A phenylalanine at the end of a helix, next to a glutamate, was the most distinctive residue of this site on the ascorbate-specific PTS system EIIA component from Helcococcus. The site also included an arginine on a loop and a hydrophobic patch of leucines and methionine. The binder was an antibody Fv. All structures and binding effects described here were computed, not measured.

The target sequence, possibly one domain of the protein, was: MDITKIIKKENISIIDKKLNWKEAIRLAASPLVEQGYVEKRYPEEIIKNTLEFGPYYILVEDVAFLHVRPEQGVISDQIGILLNKIPVSFSKGDKSKDVKLFITFAAECSENHLEIMQLLAEILGDEDKIKSLLDSVDENEIYNLITNF

The starting Fv was: VH: EVQLQESGPSLVKPSQTLSLTCSVTGDSDSYEAWSWIRKFPGNKLEYMGYITSDGSTSYHPSLKSRISITRDTSKNQHYLQLSSVTTEDTATYYCANIADDYWGEGTLVTVSA VL: DIVLTQSPATLSVTPGDSVSLSCRASQSILRALHWYQQKSHESPRLLIKYAKTLESGIPSRFSGSGSGTDFTLSINSVETEDFGMYFCQQNLLIKFTFGGGTKLEIK

Predicted structure:
Amino acid sequence: MDITKIIKKENISIIDKKLNWKEAIRLAASPLVEQGYVEKRYPEEIIKNTLEFGPYYILVEDVAFLHVRPEQGVISDQIGILLNKIPVSFSKGDKSKDVKLFITFAAECSENHLEIMQLLAEILGDEDKIKSLLDSVDENEIYNLITNF
Amino acid sequence: EVQLQESGPSLVKPSQTLSLTCSVTGDSDSYEAWSWIRKFPGNKLEYMGYITSDGSTSYHPSLKSRISITRDTSKNQHYLQLSSVTTEDTATYYCANIADDYWGEGTLVTVSA
Amino acid sequence: DIVLTQSPATLSVTPGDSVSLSCRASQSILRALHWYQQKSHESPRLLIKYAKTLESGIPSRFSGSGSGTDFTLSINSVETEDFGMYFCQQNLLIKFTFGGGTKLEIK
């Protein structure tokens, strides 16, 4: 899969806002909702999954890989990225669940889901690249870091 | 701290509806979804589904035609109904809050003619 | 669907032995693999989350390792209280799945 076909610079944002975890999920997903890659209910499906299973998408400190099953509001493949310079708390009293970087991905079928997950596994295995992403001050820098795997 | 307790009949006849209650006590502010899990003879665990505080449900696809999870927030109770049961539905049934790892003690339901 | 295959099905040991339990996923689940313990007549209890993070109150003789498809639960110097069932569990594709379990029993 060519990642440059499922990520756009316009869907990358850097902010500096204090948010609760529900607000952060809605904001991170909003470009994908607005552009029609996912249905309006998509961020609410992430929130419901979180209430059931906890923050299943926080696999590395500072990073959340927001996603749902294809039937939970996915229309077509896309990735959105939100970097918040103010960490968002997902668990009271557990700072290992604080998140700054939100990578939202929509996969329209299981095959595409697997390919996107494999790309994310490469990101998870590269601590230097994660640090560079977290330290970014420019959306183009984030785009180049993600597309140069 | 949260405690969960399952209750209901221990014996159900084939083709009937299995009905169980989960009673929740303790602090519920951080627990907005409740799950049902069952353990078959032979130690296989199966996730059945959940209900959230707003009444939204999600069910395992293999059970979707037979399962219903409902709640009564005024009683802090959740209900499992599984219709058209067979002997293959014999299992120990648990209610749980997966996010914070709270489980009930489980209740054995035997489906037998 | 992601299938979790646990091996061995049964592991017979003497207290004091060190053991390793295996869980293999049918496709990569990154680090989204959790370990539960269930003793006779008890509910499941979470031991390890995200492959290697011990849950609060779990003894340090338990440890987890692995990522991708191959995961291991290790018990260093098994104690009599450790006998029972061990299940791996994943929810990466939001399809909550348990492995078939490993029974740890006294030799």

The prefixes H: and L: mark the binder's heavy and light chains, and target residues have no prefix. Numbering is sequential along each chain and follows no antibody scheme.

In the starting model, L:N91, L:I94 and L:F96 of CDR-L3 gathered around F53, and the backbone of L:I94 hydrogen-bonded to R69. L:L30 lay against L59, M117 and A121, while the heavy chain met L51, E52 and F53. This Fv was the first working design, the running best against which each new design was compared.

H:A33->D, in CDR-H1, was predicted to destabilize the complex severely. The alanine had rested against L51, whereas the mutant could not be placed reliably on the target. Aspartate probably brought a poorly solvated negative charge too near E52, and the alanine was kept.

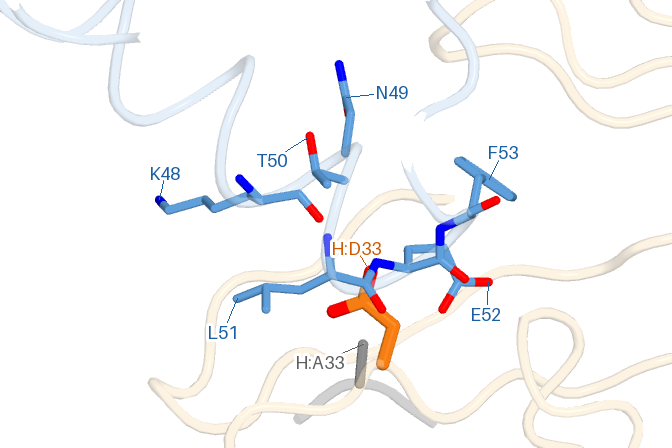
H:A33->D is laid onto the earlier pose, with the old side chain gray, the new one orange and target residues K48 to F53 blue. Throughout, dashed lines are the polar contacts of just the one model drawn; the discussion ignores those that don't recur across predictions.

With H:S58->E, in CDR-H2, predicted affinity increased. Serine had only grazed R69, but the longer, negatively charged glutamate formed a salt bridge with it. That attraction apparently outweighed repulsion from nearby E71, and the mutation entered the working design.

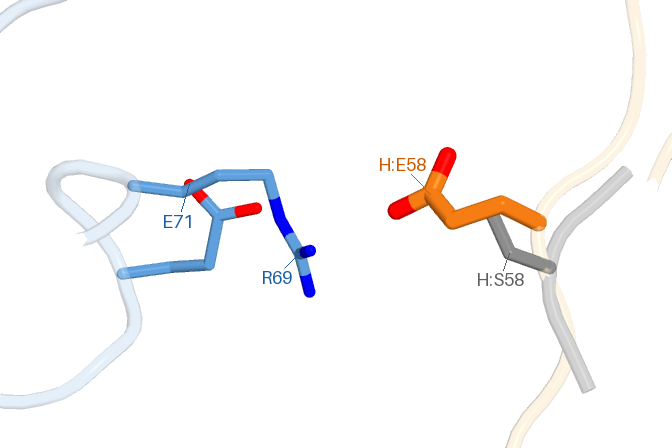
H:S58->E is shown with R69 and E71, the old binder laid onto the new pose.

H:A99->P and L:L92->Y together were predicted to stabilize the complex. In CDR-H3, the proline ring packed against F53, which alanine had scarcely reached. In CDR-L3, tyrosine preserved leucine's contact with M117 and added both packing and a hydrogen bond to H113. Elsewhere, L:R31 gained contact with V60, and the L:L93 backbone bonded to R69. Either ring could have improved the fit, so neither earned sole credit. Both were carried forward.

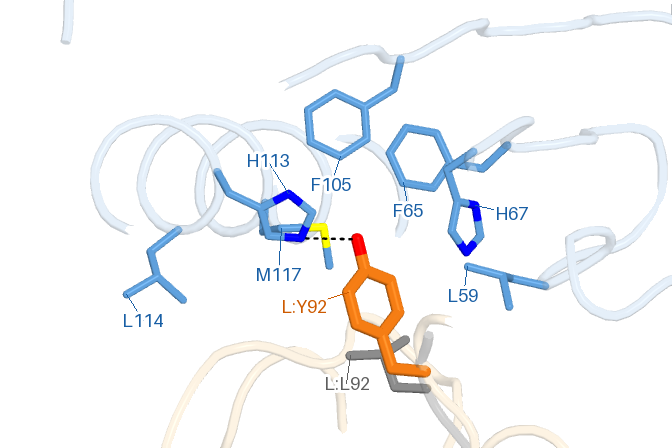
L:L92->Y is shown among target residues including H67, H113 and M117.

The design carrying L:Y92->L and L:K95->I was expected to be a weaker binder. Leucine still touched M117 but gave up H113, and isoleucine lost the packing that lysine had made against R69. The backbone hydrogen bonds from L:L93 and L:I94 to R69 also disappeared, as did the contact of L:I94 with N49. Removing a positive charge beside an arginine might have looked attractive, but the pair seemed to loosen the whole loop. Neither mutation was kept.

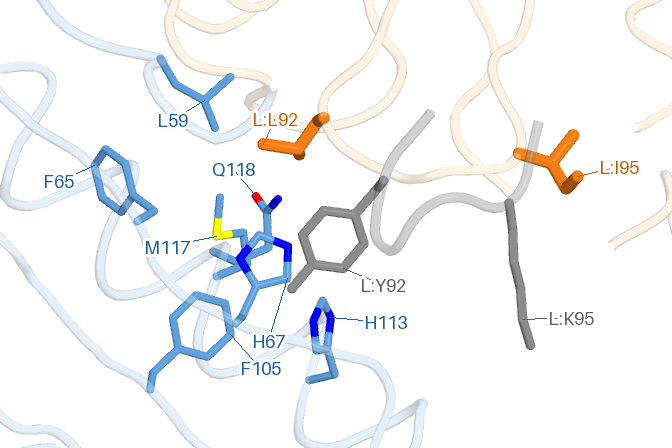
L:Y92->L and L:K95->I are shown with target residues including H67, H113 and M117.

H:S53->E with L:S28->R made the Fv far less likely to bind, by the model, and was discarded. H:S53 had hydrogen-bonded to E52 through both backbone and side chain, while L:S28 had only skirted L114, M117 and A121. No dependable pose emerged for the mutant. Replacing a hydroxyl partner of E52 with a repelling carboxylate was a plausible cause, although the arginine could also have contributed.

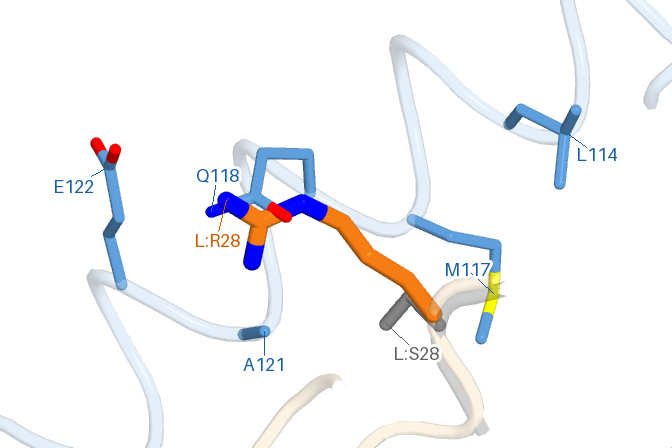
L:S28->R is laid onto the earlier pose near L114, M117, Q118, A121 and E122.

H:Y31->D, in CDR-H1, was predicted to be harmful. Tyrosine had covered F53 and G54, whereas aspartate merely brushed L51 and E52. Its neighbours suffered too: H:E32 lost its backbone hydrogen bond to E52, and both H:E32 and H:A33 stopped packing on that residue. The aromatic ring thus appeared to help seat the loop against the end of the helix, and it stayed in the working design.

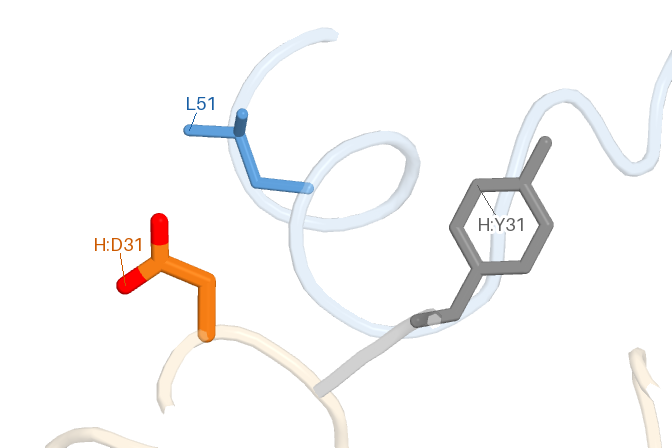
H:Y31->D is shown beside L51, with the old binder laid onto the new pose.

When H:Y31->D was combined with L:L93->N, predicted affinity decreased sharply. The tyrosine had lain over F53 and G54, and the leucine against H67, V68, R69 and H113. With small polar residues at both positions, the model found no convincing arrangement. The drop exceeded that for H:Y31->D alone, suggesting an added cost from asparagine in this setting, and the pair was dropped.

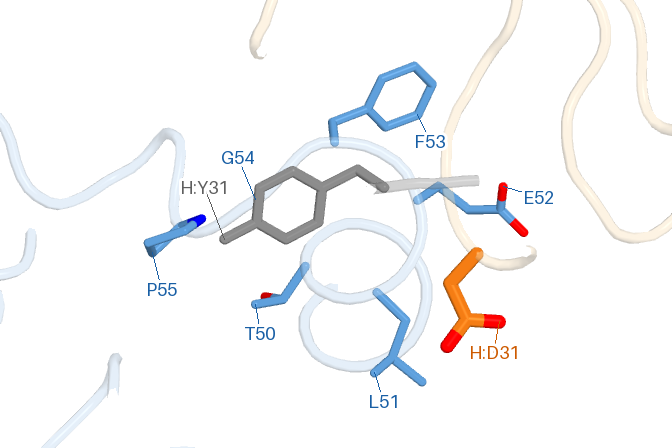
H:Y31->D is laid onto the earlier pose alongside target residues T50 to P55.

H:E32->L and H:A33->P were predicted to destabilize the complex greatly. Both original residues had made backbone-to-backbone hydrogen bonds with E52. Afterwards, leucine hardly reached E52, proline retained only contact with F53, and H:Y31 left F53 and G54. Proline has no amide hydrogen to donate and restricts backbone shape, which could explain the lost pairing, though it was not tested alone. The working design was unchanged.

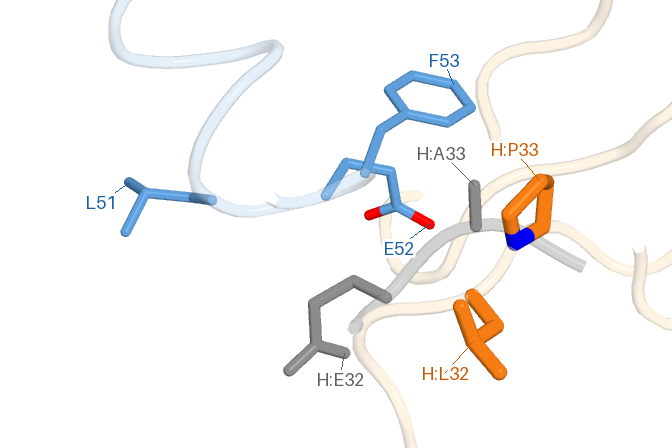
H:E32->L and H:A33->P are shown with L51, E52 and F53.

Pairing L:S28->R with L:L93->I gave what was expected to be a much weaker binder. Arginine made only glancing contact with A121 and E122. Isoleucine held none of leucine's contacts, including the backbone bond to R69. The Fv shifted, gaining a salt bridge from L:R31 to E127 but losing the one from H:E58 to R69. Branching close to the backbone may have distorted CDR-L3, but the arginine's share was unresolved, and both were left behind.

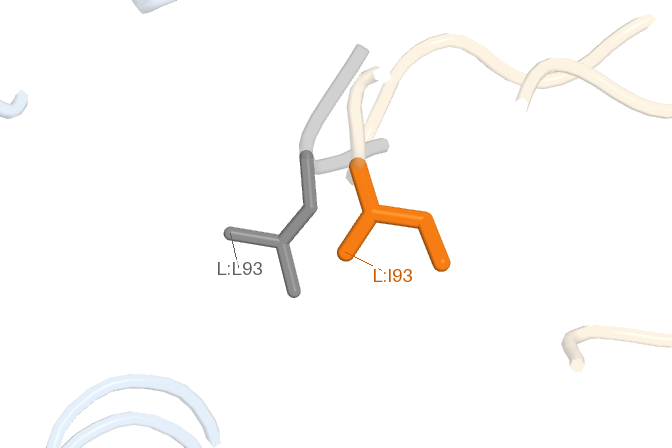
L:L93->I is shown with the old binder laid onto the new pose and no target residue near enough to draw.

H:Y31->L together with H:S56->V was predicted to be very harmful and was not retained. Tyrosine had packed on F53 and G54, while serine had lain at the fringe of K48. The mutant's placement was too uncertain to assign contacts. Leucine may have been a poor substitute for a flat aromatic ring, or valine may have disturbed CDR-H2.

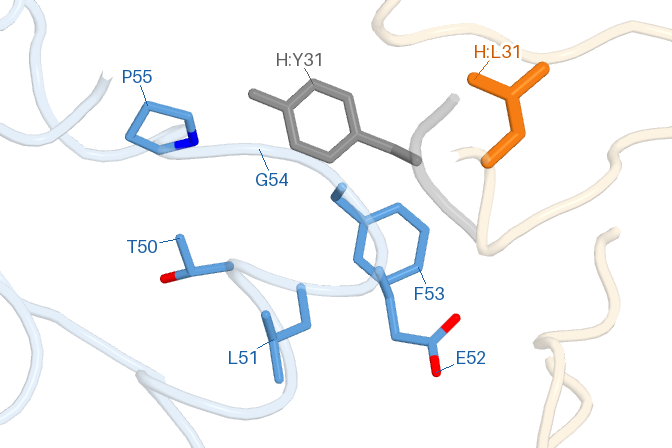
H:Y31->L is laid onto the earlier pose beside target residues T50 to P55.

L:S28->F, in CDR-L1, was predicted to be harmless, with essentially no change. Phenylalanine packed against Q118, replacing serine's marginal contacts with L114, M117 and A121. Extra contact at this edge of the site apparently bought little, so serine remained.

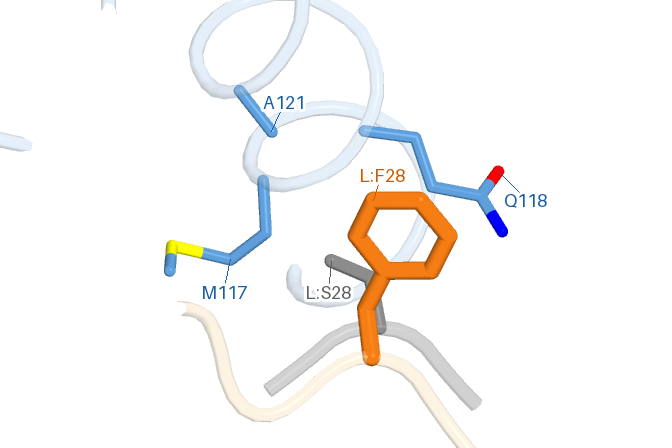
L:S28->F is shown with M117, Q118 and A121.

By the model, the design with H:E58->Y and L:L93->F was far less likely to bind. Tyrosine forfeited the salt bridge to R69 and found no lasting partner. Phenylalanine reached L59, F65, H67, H113 and M117, but its backbone no longer bonded to R69. L:I94 also lost its bond to R69, L:K95 its packing there, and L:Y92 its hydrogen bond to H113. New hydrophobic contact seemingly could not repay the release of the arginine, and the pair was rejected.

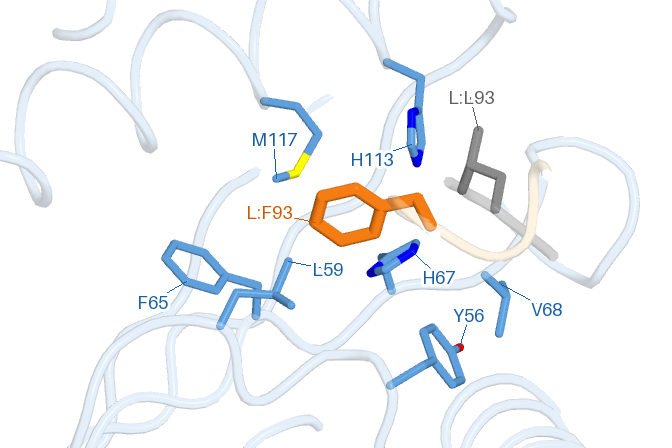
L:L93->F is shown among target residues including L59, F65, H67, H113 and M117.

With H:E32->K and L:L93->Q, predicted affinity increased. Lysine kept the contacts with E52 and added a backbone-to-backbone hydrogen bond with L51, and reversing the charge may also have eased repulsion from E52. Glutamine gave up H67, V68 and H113 but preserved both packing and the backbone bond to R69. L:L30 exchanged A121 for F105, L:Q27 left L114, and L:Y92 lost its hydrogen bond to H113, suggesting that this bond was dispensable. Both mutations joined the working design, their separate contributions unknown.

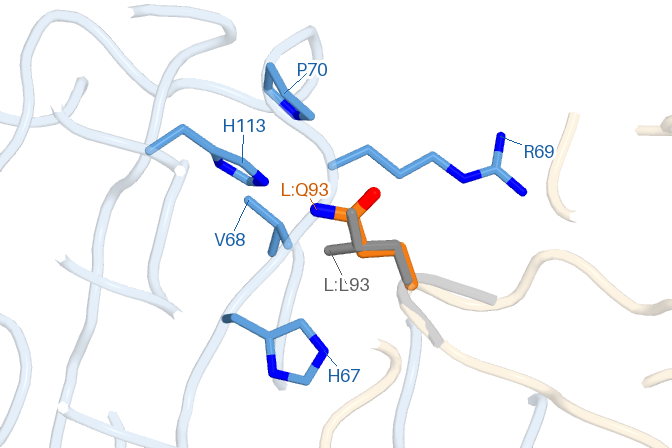
L:L93->Q is shown with H67, V68, R69, P70 and H113.

H:Y31->D with L:I94->L was predicted to destabilize the complex strongly. Aspartate surrendered tyrosine's packing on F53, G54 and P55 for a faint touch on E52. Leucine kept F53 and Y56 but lost N49 and the backbone bond to R69. The binder moved, and H:K32 lost its backbone pairing with L51 and E52. Aspartate had already been unfavorable alone, so leucine's own cost was uncertain. Neither was adopted.

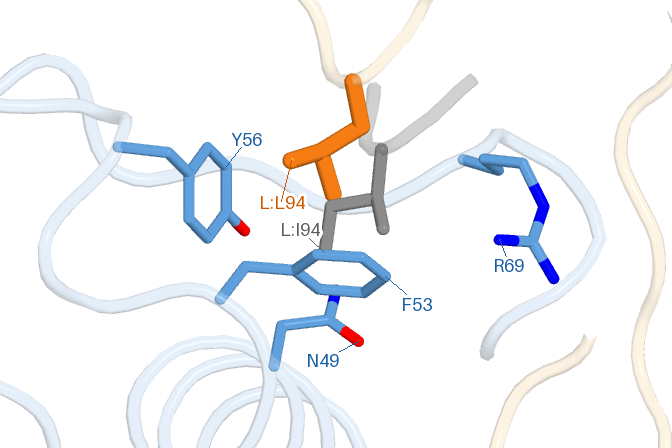
L:I94->L is shown with N49, F53, Y56 and R69.

After L:Q27->I, in CDR-L1, the Fv was expected to be a much weaker binder. Glutamine had no persistent target contact in the working design, whereas isoleucine packed on Q118. The pose changed, with L:L30 trading F105 and M117 for F65 and A121, and L:K49 forming a salt bridge with D94. These exchanges did not clearly explain so large a loss. Glutamine was kept.

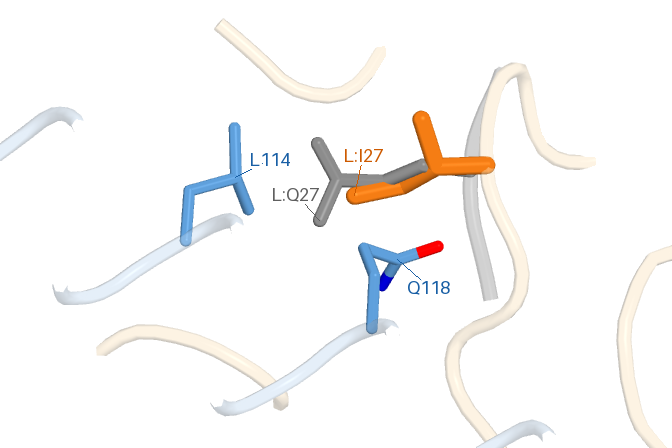
L:Q27->I is shown near L114 and Q118, with the old binder laid onto the new pose.

The best design overall combined H:E32->K, H:S58->E, H:A99->P, L:L92->Y and L:L93->Q. It had a confidently modelled interface and was predicted to be a far stronger binder than the starting Fv.

Its sequence was: VH: EVQLQESGPSLVKPSQTLSLTCSVTGDSDSYKAWSWIRKFPGNKLEYMGYITSDGSTEYHPSLKSRISITRDTSKNQHYLQLSSVTTEDTATYYCANIPDDYWGEGTLVTVSA VL: DIVLTQSPATLSVTPGDSVSLSCRASQSILRALHWYQQKSHESPRLLIKYAKTLESGIPSRFSGSGSGTDFTLSINSVETEDFGMYFCQQNYQIKFTFGGGTKLEIK

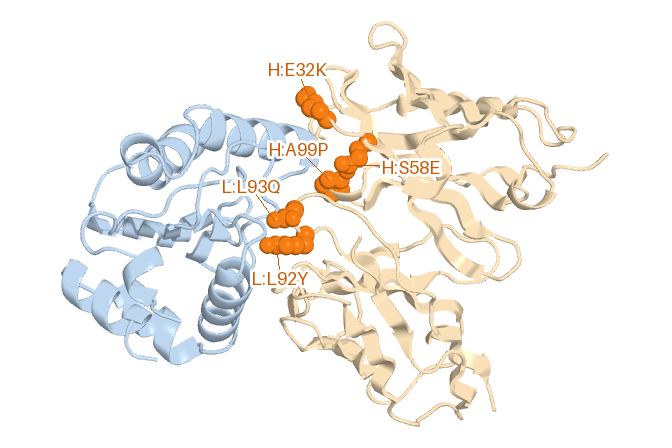
The whole final complex is shown with the target pale blue, the binder pale orange and the side chains that differ from the start as orange spheres.

The predictions favored a binder that surrounded F53 with aromatic and nonpolar side chains, notably H:Y31, H:Y50, H:P99, L:I94 and L:F96. Beside it, L51 and E52 were best met by the CDR-H1 backbone, with a positive H:K32 and a small H:A33, supported by the hydroxyl of H:S53. R69 called for an acidic partner, H:E58, and for backbone hydrogen bonds from L:Q93 and L:I94. The hydrophobic patch around L59, F105 and M117 suited the aliphatic L:L30, with L:Y50 and L:Y92 alongside.

The predictions argued against aspartate in place of H:Y31 or H:A33, and against isoleucine in place of L:Q27. Less certainly, because they came in pairs, they disfavored proline at H:A33, glutamate at H:S53, and asparagine, isoleucine or phenylalanine at light-chain position 93. Added hydrophobic contact was favored only when the hold on E52, F53 and R69 survived.